# Interface mutations in a minibinder against a Bradyrhizobium DUF1488 protein

The target is a DUF1488 domain-containing protein from Bradyrhizobium.

Target sequence: MAARSGLIRERPSFEDCQMALARDPDGQYEVHRHGIFFVMYKDSSEVTCMIARRALNVMRVRFHPIPSAEEFFLMRRARIERAASDKFENRQSSVTRVVLLDRFDVDF

Starting binder sequence: PPRERHPVRGRLEFREDGRRVVVDYRVPATREEERELRELAERLRGSPIPRALARFVRRLKAQGEAQ

All structures are computer models, and the effects on binding are predicted from them rather than measured.

## Helix 1 and the loop that follows it

Round 1 introduces V27L and S47E, and the pair ranks far better than the start. The starting binder cannot be placed reliably on the target. In the variant, the binder's loop residue Glu47 lies against target His32, Arg33 and His34 and forms a salt bridge with Arg33, while Leu27, in strand 2, only grazes target Thr96. The charge pairing is a plausible anchor, although neither mutation is tested alone. Both are carried forward.

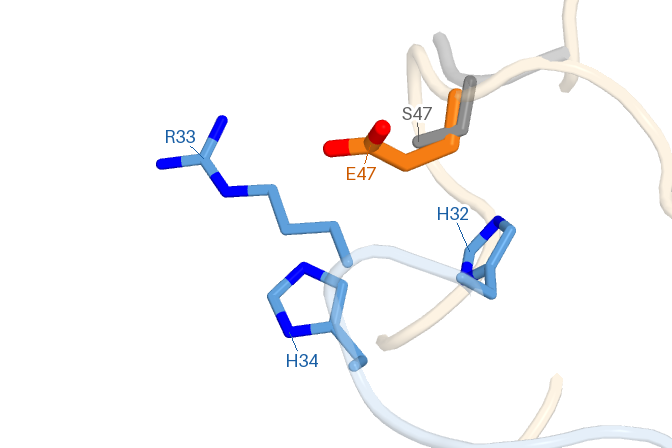
S47E beside target His32, Arg33 and His34, with the old side chain in gray, the new one in orange and target residues in blue. Here and below, any dashes link polar atoms that lie close in one sampled model; the discussion ignores those that don't recur across predictions.

In round 2, E33D and E36R, both in helix 1, rank far worse than the best design so far. Binder Glu36 pairs with target Lys87 and Arg91 and rests on Leu100. Arg36 finds target Asp102 and Asp105 instead, but brings a positive charge near Lys87, which may be repulsive. The shorter binder Asp33 keeps a hydrogen bond to target Ser94 while giving up contact with Arg91, and binder Glu32 also loses its salt bridge to Arg91.

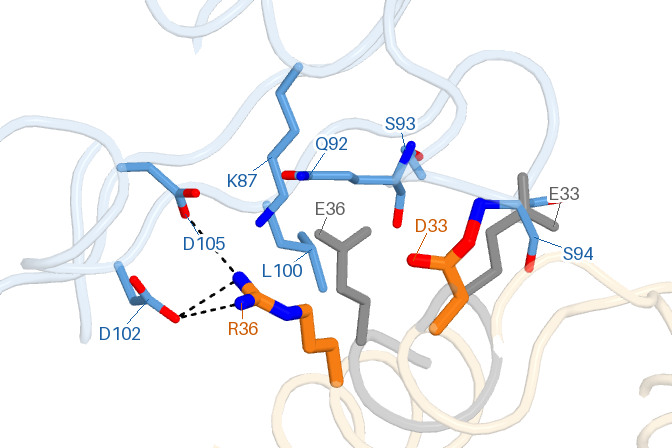
E36R and E33D, with target residues including Lys87, Ser94, Asp102 and Asp105.

Round 3 combines E36D with E47R and is predicted to be very harmful. The binder no longer has a dependable placement. Aspartate keeps the charge at position 36 but may be too short to reach target Lys87 and Arg91, and arginine at 47 would face target Arg33 with a like charge.

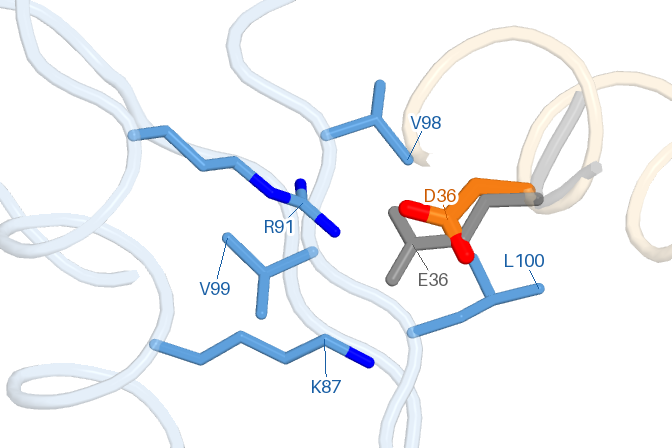
E36D laid onto the earlier design's pose, near target Lys87, Arg91 and Leu100.

E33K and E36A, in round 4, rank far worse, and the binding mode becomes uncertain. Both original glutamates contact target Arg91. Reversing one charge and removing the other probably suits this basic patch poorly, and alanine offers little side chain to cover target Leu100.

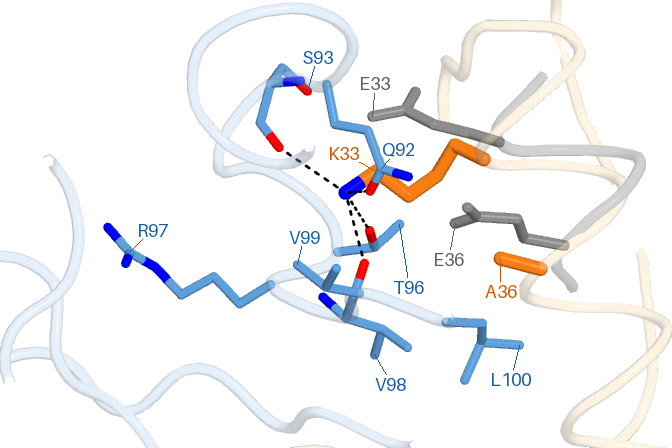
E33K and E36A, with target residues including Gln92, Ser93, Thr96 and Leu100.

Round 5 tests E36L with P50N, a pair predicted to be strongly harmful. No trustworthy complex emerges. Leucine cannot make the salt bridges of binder Glu36, and asparagine puts a flexible, polar residue where the ring of binder Pro50 sits against target His32 and Phe37. Either change could be responsible.

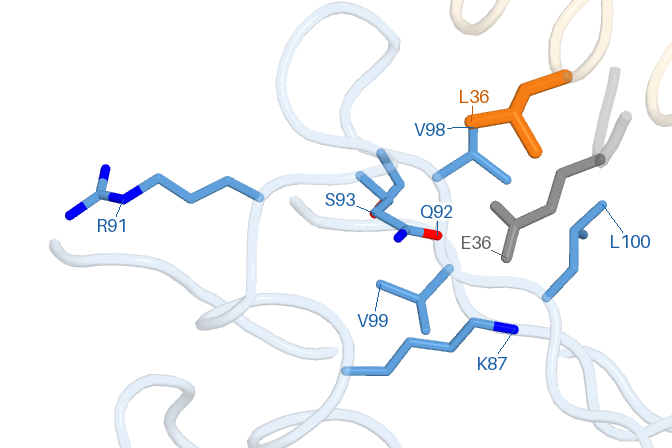
E36L among target Lys87, Arg91, Val98 and Leu100.

## Helix 2 and its neighbours

The mutations of round 6, A52S and L53A in helix 2, rank far worse. Binder residue 52 keeps its backbone hydrogen bond to target Thr48. Leu53, however, fits against target Phe37 and Thr48, which Ala53 hardly reaches, so lost nonpolar contact is a likely cost. Interactions farther away also disappear, including the hydrogen bond from binder Glu33 to target Ser94, and a contribution from the serine cannot be excluded.

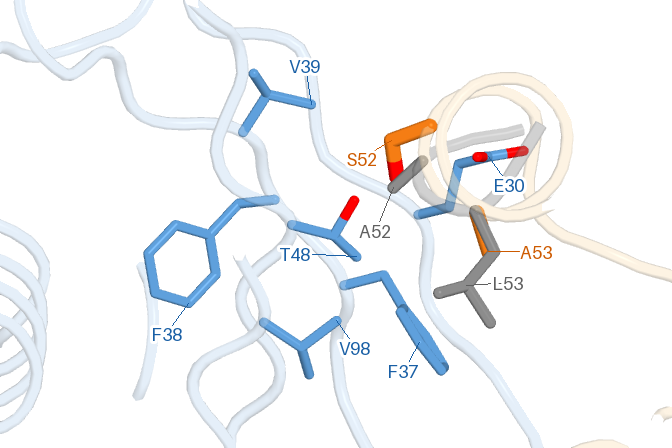
A52S and L53A, with target residues including Glu30, Phe37, Val39 and Thr48.

Round 7 pairs E33D with P50F, and the predicted harm is large. The binder's position is unresolved. Phenylalanine may be too bulky for the space that proline fills beside target His32 and Phe37, and it releases proline's restraint on the loop backbone. Aspartate also shortens the binder side chain that reaches target Arg91.

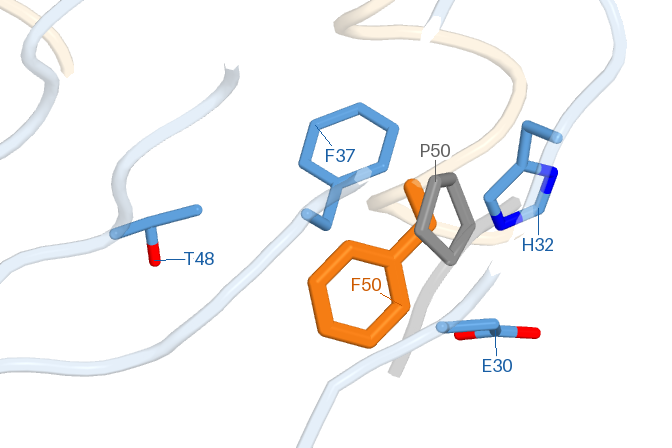
P50F near target Glu30, His32, Phe37 and Thr48.

With E47D and A52R, round 8 ranks far worse and yields no reliable binding mode. The shorter acid may struggle to reach target Arg33. Binder Ala52 lies close enough to target Thr48 for a backbone hydrogen bond, so a long arginine could crowd that approach.

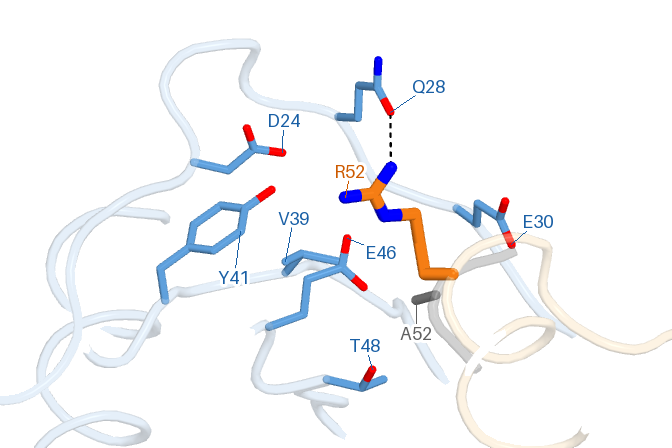
A52R, with target residues including Glu30, Val39, Glu46 and Thr48.

E36Y and F56M are predicted to be very harmful in round 9. The variant's placement is doubtful, leaving only the earlier contacts as a guide. Tyrosine removes the charge facing target Lys87 and Arg91, while methionine replaces the broad helix 2 ring that covers target Thr96 and Val98 with a narrower, more mobile chain.

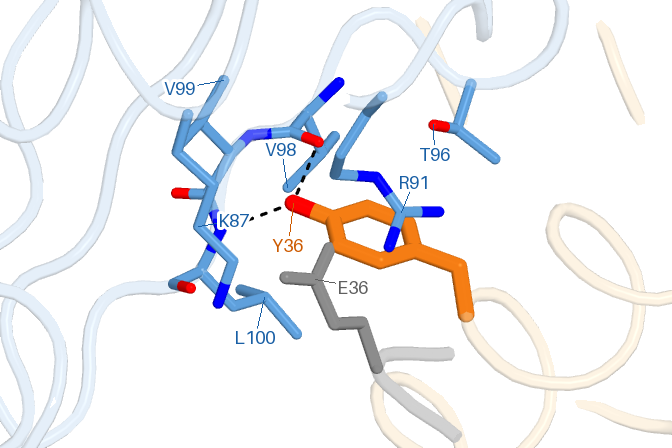
E36Y beside target Lys87, Arg91, Thr96, Val98 and Leu100.

## The ends of helix 1 and the loops

Round 10 makes E32D and L44F, at opposite ends of helix 1, and ranks far worse. Binder Glu32 forms salt bridges with target Lys87 and Arg91, whereas Asp32 merely brushes Arg91. Leu44 has only slight contact with target His32, but Phe44 meets His32, His34, Phe37 and Met50. Nearby, hydrogen bonds to target His34 appear, while binder Leu40 leaves Phe37 and binder Pro48 loses its backbone hydrogen bond to His32. The ring may gain its contacts at its neighbours' expense.

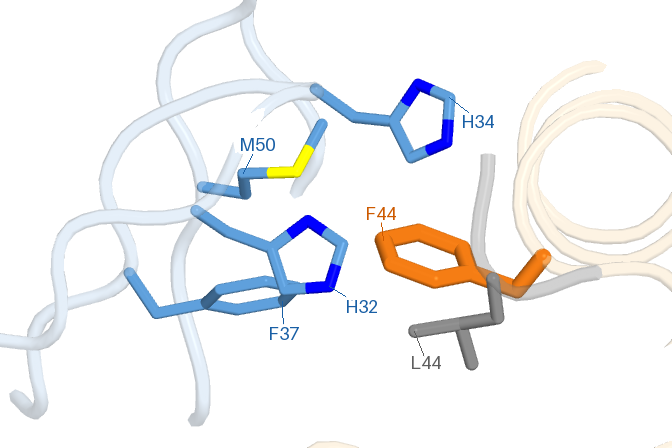
L44F with target His32, His34, Phe37 and Met50.

In round 11, E32L with E47K is predicted to be strongly harmful. The binder adopts a different pose, in which Leu32 just reaches target Arg62 and Lys47 has no consistent partner. The replaced glutamates pair with separate basic sites on the target, Lys87 with Arg91 and Arg33, and losing both pairings may explain the shift.

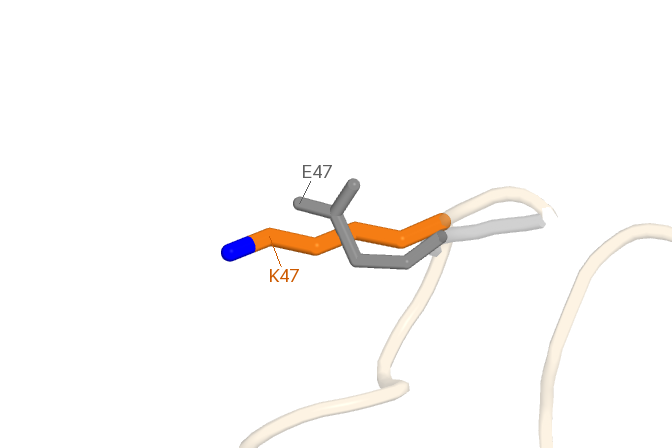
E47K, with the old binder laid onto the new pose and no target residue near enough to draw.

Round 12 brings E36R and L53A together, and the result ranks far worse. The complex cannot be modelled with confidence. As rounds 2 and 6 suggest, a positive charge near target Lys87 and a truncated side chain over target Phe37 and Thr48 may each be unfavorable.

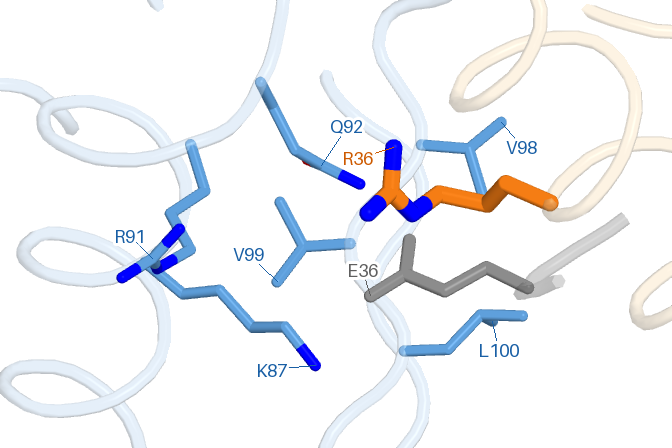
E36R near target Lys87, Arg91, Gln92 and Leu100.

I49V and R51Q rank worse in round 13, though by less than the preceding pairs. Neither isoleucine nor valine at binder loop position 49 makes lasting contact with the target, and residue 51 of helix 2 keeps its backbone hydrogen bond to target Glu30. A close approach of like charges, between binder Arg43 and target Arg54, is even relieved. The contacts do not explain this result.

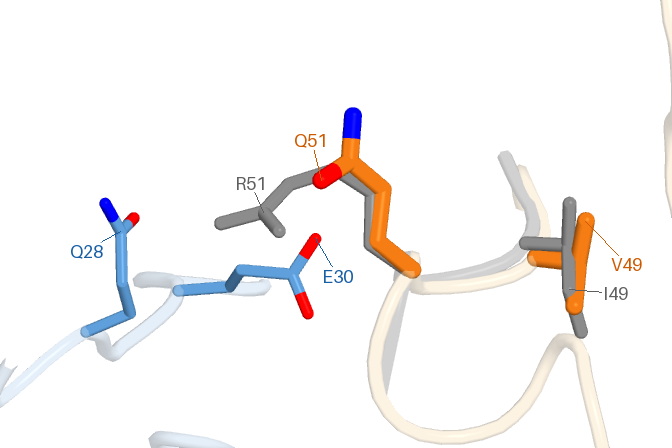
R51Q and I49V with target Gln28 and Glu30.

Round 14, R5V with L44F, is predicted to be very harmful. Binder Arg5, in a loop, donates hydrogen bonds to the backbone of target Arg91 and Gln92, which a valine side chain cannot do. Phe44 again lies among target His32, His34, Phe37 and Met50, while binder Leu40 loses Phe37 and Glu47 no longer rests on His32. Both designs containing L44F thus fare badly despite the ring's added contacts, although each also gives up polar interactions elsewhere.

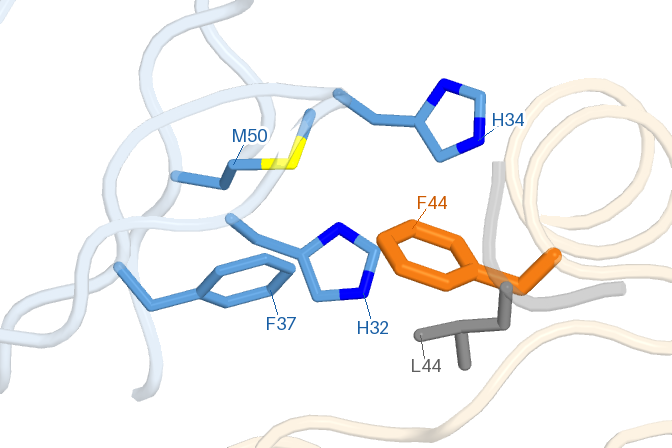
L44F surrounded by target His32, His34, Phe37 and Met50.

P50K and A52W leave the design ranking far worse in round 15, with no well-defined position on the target. Both replace compact binder residues that lie close to the surface, Pro50 at target His32 and Phe37 and Ala52 at target Thr48. Together with rounds 7 and 8, this suggests that the start of helix 2 has little room for large side chains.

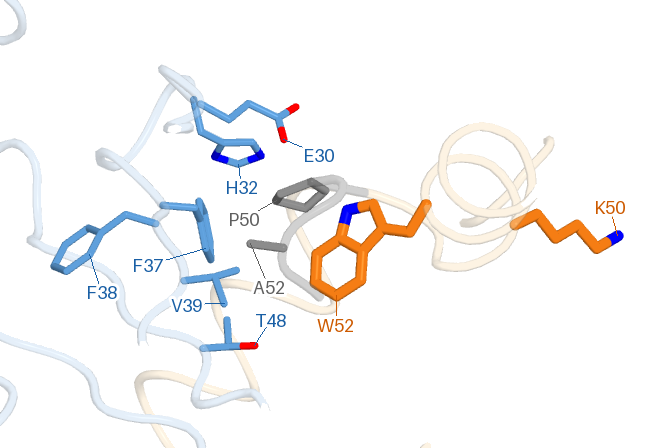
A52W and P50K laid onto the earlier design's pose, near target Glu30, His32, Phe37 and Thr48.

## Strand 2 and the face of helix 1

Round 16 introduces P28K in strand 2 and L37S in helix 1, which together are predicted to be highly harmful. Binder Pro28 sits against target Val95, and Leu37 against target Thr96. Lysine and serine retain only glancing contact, and hydrogen bonds from binder Glu33 to target Ser94 and from binder Arg59 to the Thr96 backbone are lost. This target loop may prefer nonpolar partners.

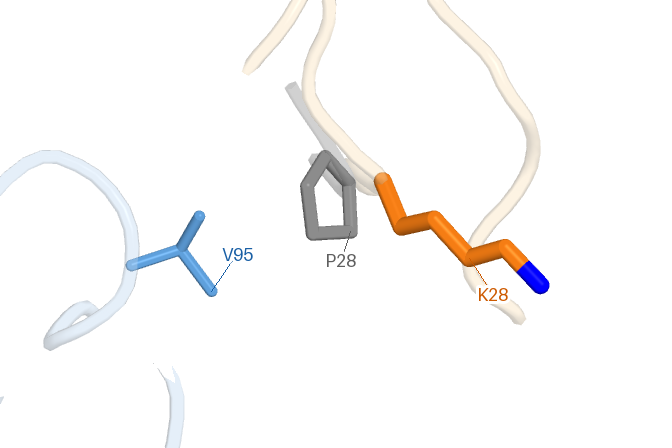
P28K beside target Val95.

In round 17, R5L and E36F rank far worse, and no reliable arrangement of the two proteins is found. Leucine cannot reproduce the hydrogen bonds from binder Arg5 to the target backbone. Phenylalanine forfeits the salt bridges to target Lys87 and Arg91, and its rigid ring may fit poorly beside Leu100.

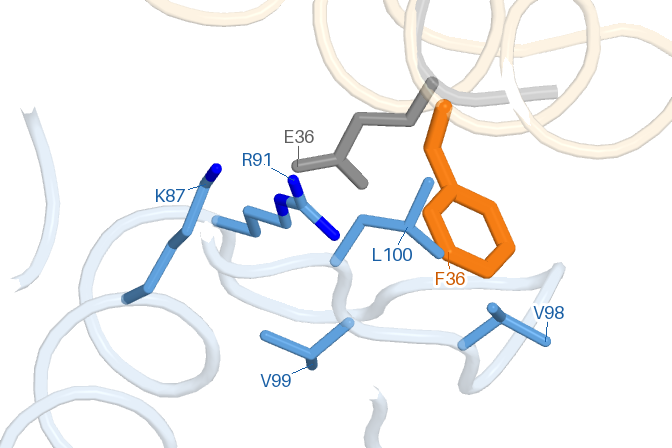
E36F laid onto the earlier design's pose, with target Lys87, Arg91, Val98 and Leu100.

Round 18 combines E36M and R43I, both in helix 1, and is predicted to be helpful, ranking better than the best design so far. Binder Met36 gives up the salt bridges to target Lys87 and Arg91 and lies across Thr96, Val98 and Leu100. Its flexible, unbranched chain may follow this surface more closely than leucine or an aromatic ring can. Binder Ile43 keeps the contacts with target His34 and Met50, losing a salt bridge to Asp102 but also the like charge near Arg54.

Binder Glu32 now rests against target Arg91 without a salt bridge. Binder Pro28 and Leu40 lose target Val95 and Phe37, respectively, so those losses alone are unlikely to explain the earlier declines. The gain cannot be divided between the two mutations, and both are kept.

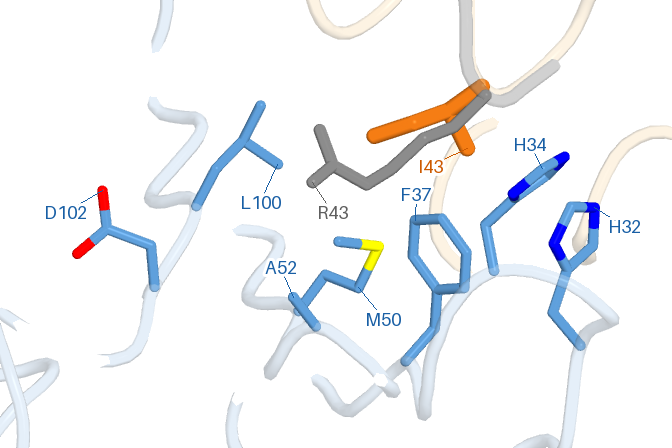
R43I, with target residues including His34, Phe37, Met50 and Asp102.

## The complete interface

The best design overall carries V27L, E36M, R43I and S47E. It ranks far better than the start, and its interface is predicted with confidence.

Final binder sequence: PPRERHPVRGRLEFREDGRRVVVDYRLPATREEERMLRELAEILRGEPIPRALARFVRRLKAQGEAQ

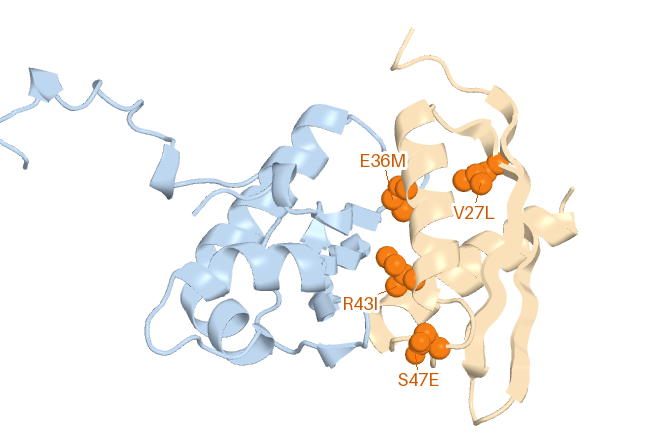
The whole final complex, with the target in pale blue, the binder in pale orange and side chains that differ from the start as orange spheres.

Because every round changes two residues, the preferences of single positions are inferences. In the binder's loop between the helices, the predictions favor glutamate at 47, opposite target Arg33, and proline at 50, against target His32 and Phe37. Backbone hydrogen bonds from binder Pro48, Arg51 and Ala52 hold this segment near target His32, Glu30 and Thr48, which appears to call for a small residue at 52. Helix 2 then supplies larger nonpolar side chains, Leu53 over target Phe37 and Thr48 and Phe56 over target Thr96 and Val98, along with Arg55 to pair with target Glu46.

Along helix 1, the predictions favor a nonpolar face, with Met36, Leu37 and Leu40 covering the target surface formed by Thr96, Val98 and Leu100, and Ile43 meeting target His34 and Met50. Glutamates remain at binder positions 32 and 33, near target Arg91 and Ser93.

The lower-ranked designs suggest avoiding positive charges opposite target Arg33, Lys87 and Arg91, shortening interface glutamates to aspartate, adding bulk at binder positions 44, 50 and 52, and trimming the leucines at 37 and 53. At position 36, methionine, accompanied by Ile43, is the only tested replacement for glutamate that the predictions favor.